The target is a DUF559 domain-containing protein from Caulobacter sp. NIBR1757: MSPPEVLLWSRLKRLRAQGFHFRRQTPFRGYYLDFVCFSRRLVVEVDGGQHAEDEAARHDAVRDAVLRREGFQVLRFWAGTVMGQPSEVMDAIADALARRPALRAPP

Our starting binder is a nanobody, numbered sequentially along its chain: QVQLQESGGGLVQAGGSLRLSCAASGRISIINVIGWFRQAPGKEREFVATVRWSDGSTVYADFVKGRFTLSRDNAKNMVYLQMNSLKPEDTAVYYCGAAYSRRGVGGAGSYYYWGQGTQVTVSS

Predicted complex (target, then binder):
Amino acid sequence: MSPPEVLLWSRLKRLRAQGFHFRRQTPFRGYYLDFVCFSRRLVVEVDGGQHAEDEAARHDAVRDAVLRREGFQVLRFWAGTVMGQPSEVMDAIADALARRPALRAPP
Amino acid sequence: QVQLQESGGGLVQAGGSLRLSCAASGRISIINVIGWFRQAPGKEREFVATVRWSDGSTVYADFVKGRFTLSRDNAKNMVYLQMNSLKPEDTAVYYCGAAYSRRGVGGAGSYYYWGQGTQVTVSS
């Protein structure tokens, strides 16, 4: 994992105490998701490319469309924001989780 | 949490001008991009223009052809869309959206917060 992903993962694990279980680098529908909370259908991604290729942007759009058809929301944060303002990023993630309906009780 | 509120819509004759405003409030420190989209009845939400919060750089949809200018006022947390030479096909509800990413921001799916929209109607 990249440094912003390591930092974000360390913070996301704290949400387990509130019942939000994130998995990292999770295969789903032929894609690998950076971080996902299945019970709230929330995907969190780190955007590390400052000069991302048009092909990478098109691939993200295709993947995000697949995820949205399955009822997932995708939050993508610029890596600089993750590194510079991690508490604000976590607040945005917590707000997104609180606004999403629970899929069902965990097994 | 981020709140967005559009204003400045209305009825205007073809060839006329309108200035739309988008007011951002709340937890806006991590917003990287504000974008404008529009939606005509029975159509998908369509990209119009986007501005990067940090440096003011802008991207416009091809159909804009220099008719619209997007600007920001960081002191007031406002983004403005100046629309000139309006045509009947510009008739739509205009939405502003906020994104945390810098990549893929021409797509509506990259935007996590949306305003309620403001109606623009251009009569012939």

The site on the target spans strand residues, including D47 and L75 through W78, and helical residues such as D60, R68, E88 and D95. The binder's CDR3 runs along the strands, while CDR1 reaches the helical surface from T81 to D95. Nothing here is measured in a lab; structures and outcomes alike are computed.

We begin with I30L+R102H+R103K, and the predicted binding call is a loss. In the starting binder, I30 rests against the target's T81, Q85 and E88, R102 against W78, and R103 forms salt bridges with D47 and D60. Lysine keeps the charge but has less reach, which may matter. With no reliable pose for the mutant, we cannot single out a cause.

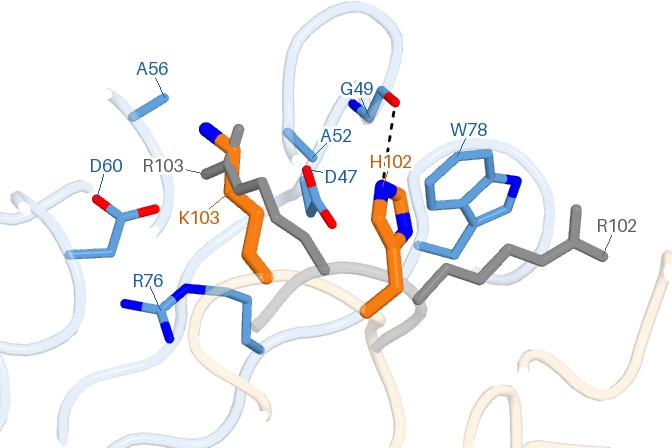
R103K and R102H near the target's D47, D60 and W78, with old side chains gray, new ones orange and target residues blue. In every panel, a dashed line is a polar contact in that particular model; the text counts only contacts that most of the models share.

Predicted binding verdict for S29A+Y100R+S101G: much worse. The binder's S29 only grazes the target, but Y100 lies against L75 and F77, and S101 hydrogen-bonds to D47. Both also pair backbones with the target's strand. Again the pose is uncertain, though putting a charge on a hydrophobic patch and deleting a hydroxyl are plausible costs.

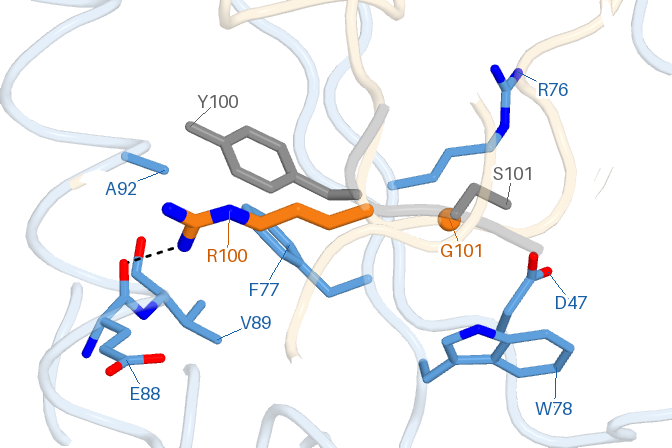
Y100R and S101G near the target's D47, R76, F77 and W78.

Introducing G109A leaves predicted affinity about the same. This CDR3 position trades a backbone hydrogen bond to the target's R68 for packing against it, apparently an even exchange. We keep the starting design.

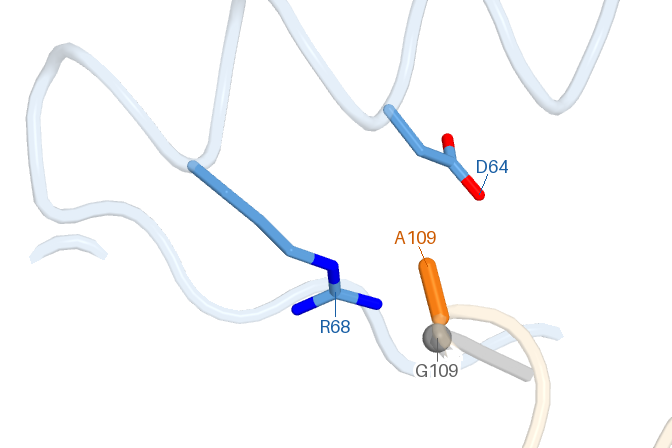
G109A beside the target's D64 and R68.

For V105P+G107T+Y112L, all in CDR3, the computed call is a gain. Position 105 has no lasting target contact either way, T107 now brushes A57, and L112 sits on the target's L75 as the tyrosine did. The binder's S29 also gains a hydrogen bond to E88. Proline may stiffen the loop, and leucine suits a hydrophobic partner, but we cannot divide the credit. This becomes the current lead.

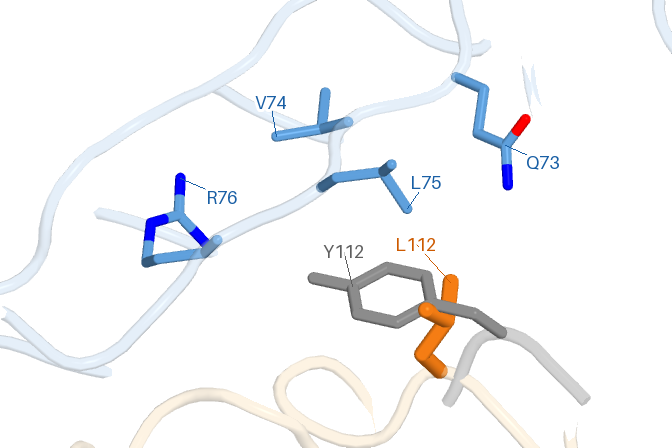
Y112L beside the target's Q73, V74, L75 and R76.

The modelled verdict on R27L+S101N+L112R is a large loss. In the current lead, CDR1's R27 forms salt bridges with the target's D91 and D95, S101 bonds to D47, and L112 covers L75. The mutant has no dependable pose. Any of these mutations could hurt, since they remove a charge facing acids, enlarge the serine and put a charge against leucine.

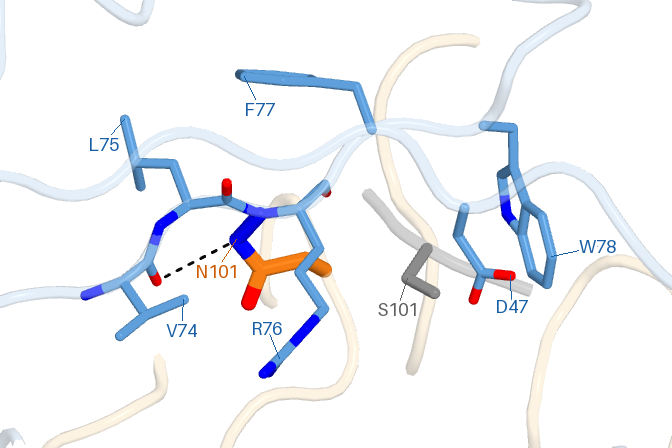
S101N near the target's D47 and V74 through W78.

Introducing R102F+T107I+G109A makes little difference to predicted affinity. F102 loses the backbone hydrogen bond to the target's D47 but keeps W78 and adds G49, Q50 and H51. I107 leans on A57 and R58, and A109's backbone bonds to R68. A wider footprint brings no clear benefit here, and the current lead stays.

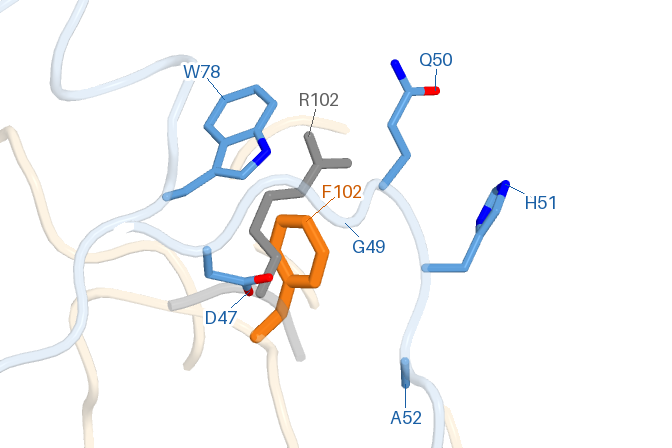
R102F near the target's D47, G49, Q50, H51 and W78.

The predicted call for S29L+Y100V+S110V is a large loss. Before the change, the binder's S29 hydrogen-bonds to Q85 and E88, Y100 lies on F77 and A92, and S110 skims A57. Leucine has no hydroxyl to offer, and valine may be too short to replace the ring, but without a trustworthy pose these remain guesses.

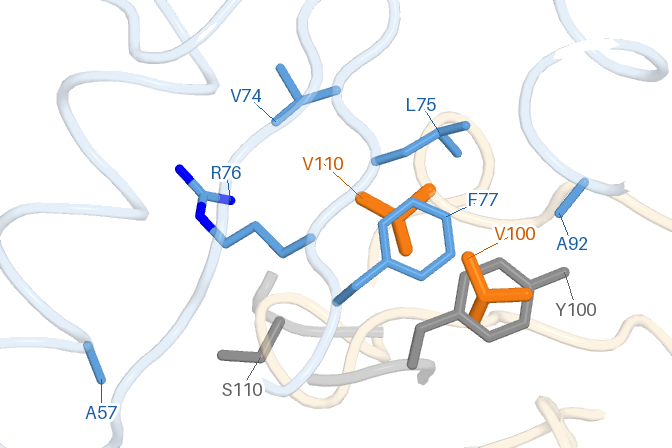
Y100V and S110V with the target's A57, L75, F77 and A92.

Computed verdict for S101R alone: much worse. Serine hydrogen-bonds to the target's D47 and pairs backbones with R76. Arginine makes salt bridges with D47 and E53, which sounds attractive, but the backbone pairing disappears and the binder shifts, losing its S29 bond to E88 and its N32 contact with W78. I infer that this position needs a small side chain to sit close to the strand.

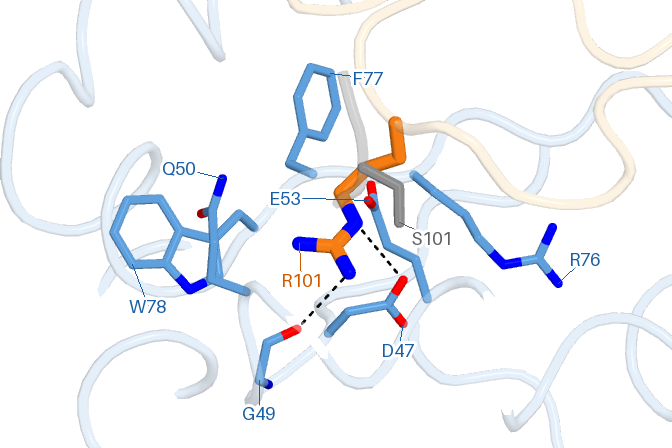
S101R among the target's D47, G49, E53, R76 and W78.

Introducing G106I lowers predicted affinity. This CDR3 glycine has no persistent target contact, whereas isoleucine presses on A57 and A61. Meanwhile, the binder's R27 loses its packing against D91 and A92, and I30 leaves F77. Added bulk here may disturb how CDR1 sits.

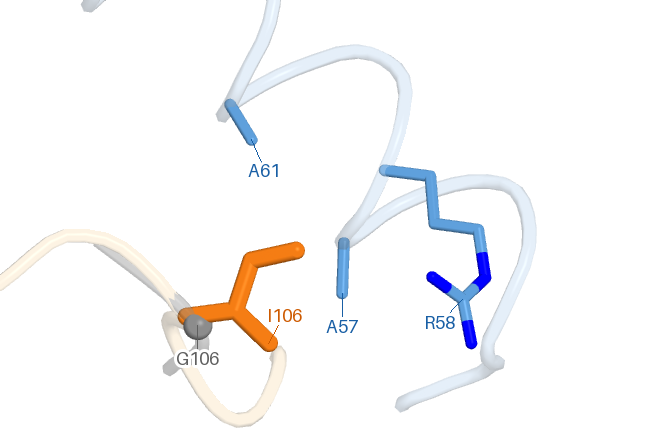
G106I near the target's A57, R58 and A61, with the old binder laid onto the new pose.

For nearby G104A, the modelled call is a loss. Glycine lightly touches the target's H51, E53 and A57. Alanine settles against A57, while the binder's N32 loses its hydrogen bond to T81. The loop may need glycine's flexibility or its small size.

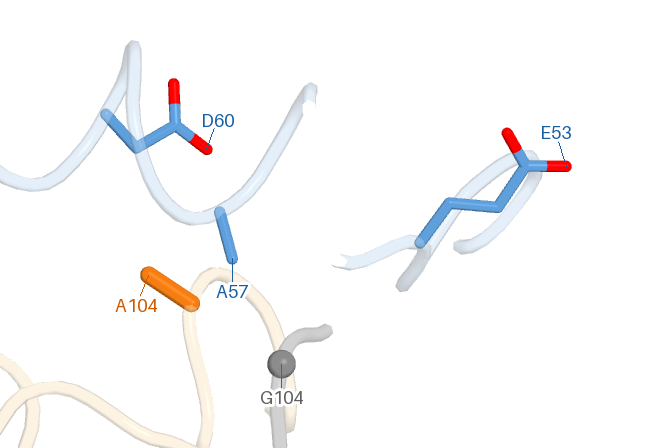
G104A near the target's E53, A57 and D60.

Predicted verdict for R52F, in CDR2: steady. Arginine only grazes the target's Q50, and phenylalanine finds no regular partner, so this position seems peripheral.

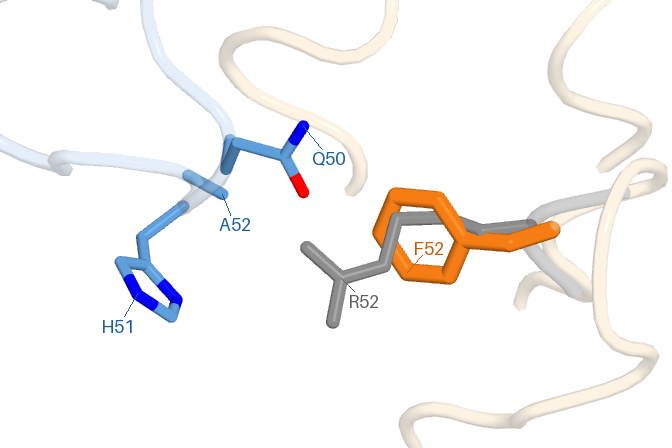
R52F near the target's Q50, H51 and A52.

Introducing S29T+R52Y+L112I leaves expected affinity essentially unchanged. T29 keeps the hydrogen bond to the target's E88, though not the backbone bond to Q85. Y52 reaches H51, and I112 still covers L75. Preserving the hydroxyl at 29 and the hydrophobic group at 112 may explain the tolerance. We keep the current lead.

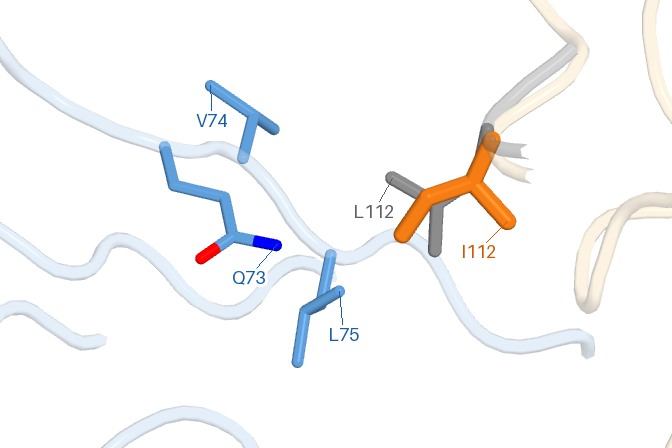
L112I beside the target's Q73, V74 and L75.

The computed call for R102L is a gain. Arginine packs against the target's W78 and bonds to D47 through its backbone, while leucine only brushes D47 and R76. Elsewhere, the binder's Y100 gains contact with L75, R27 switches a salt bridge from D91 to E88, and S29's side chain bonds to Q85 instead of E88. Leucine's own contacts don't explain the result; perhaps it lets the binder settle better. We carry R102L into the current lead.

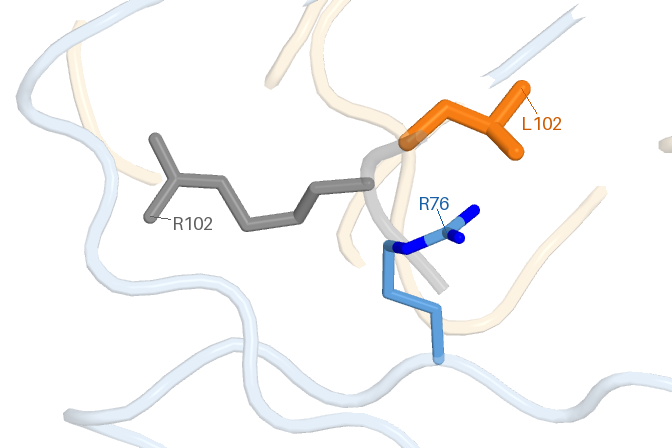
R102L near the target's R76, with the old binder laid onto the new pose.

Modelled verdict for N32R+S54M+G104P: much worse. The binder's N32 and S54 both rest on the target's W78. R32 keeps that contact and adds hydrogen bonds to T81 and Q85, M54 loses touch, and P104 moves from brushing A57 to packing on it. The R27 bridge to E88 and the Y100 contact with L75 both vanish. Crowding around W78 or losing glycine at 104 could be responsible.

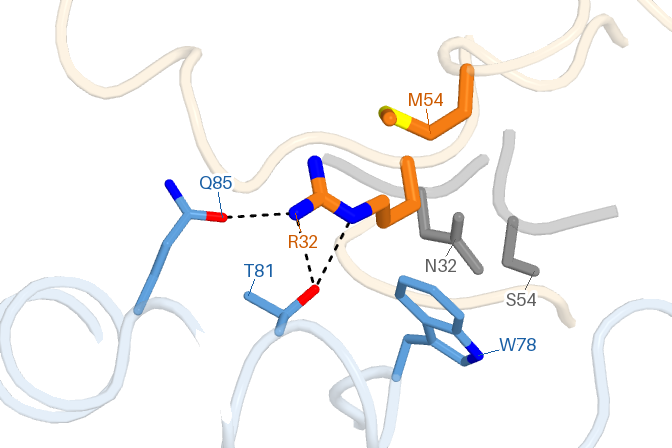
N32R and S54M near the target's W78, T81 and Q85.

Introducing N32Y sharply reduces predicted affinity. Tyrosine still meets the target's W78, but the binder shifts. Despite new hydrogen bonds to the strand, its S54 leaves W78, R27 loses E88 and Y100 loses L75. With this mutation isolated, the case against bulk at 32 is stronger.

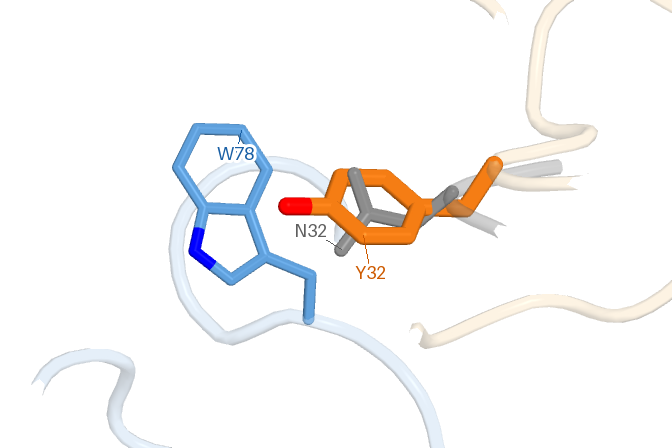
N32Y beside the target's W78.

The predicted call for S110D is a loss. This CDR3 serine just touches the target's R68. Aspartate forms a salt bridge with it but also lands near D64, and that repulsion may outweigh the attraction.

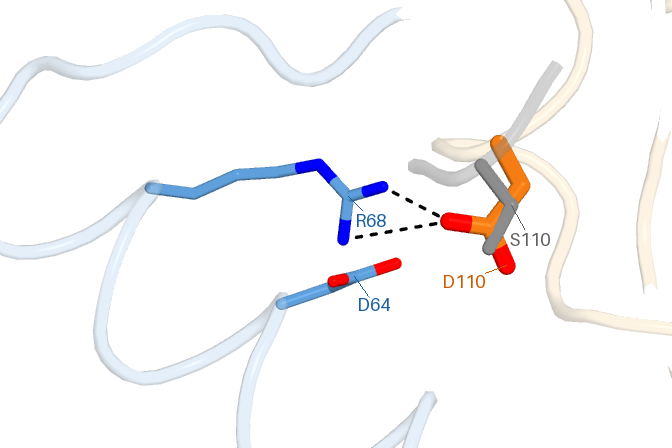
S110D near the target's D64 and R68.

The best design overall therefore carries R102L+V105P+G107T+Y112L. It is predicted to bind far better than the start, with moderate confidence in its modelled interface. Here is its sequence: QVQLQESGGGLVQAGGSLRLSCAASGRISIINVIGWFRQAPGKEREFVATVRWSDGSTVYADFVKGRFTLSRDNAKNMVYLQMNSLKPEDTAVYYCGAAYSLRGPGTAGSYLYWGQGTQVTVSS

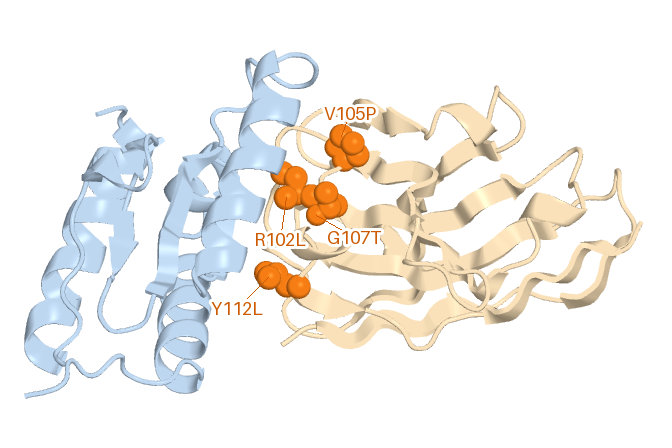
The final complex, target pale blue and binder pale orange, with side chains that differ from the start shown as orange spheres.

So what does this target want? Along its strands, the predictions favor a small hydrogen-bonding serine at binder position 101, facing D47 and R76, with tyrosine at 100 over L75, F77 and A92, and leucine or isoleucine at 112 on L75. They prefer leucine to arginine at 102, and compact residues at 32 and probably 54 around W78.

On the helices, the favored design pairs R27 with the target's E88 and D95, and R103 with D60. It keeps a hydroxyl at 29 near Q85, and I30 against T81, Q85 and E88. Several of these positions change only in combination, so their individual importance is less certain.

The predictions argue against bulk at binder positions 32 and 101, against replacing the glycines at 104 and 106, and against an acid at 110. A new contact seems worth little here if it unsettles the rest of the interface.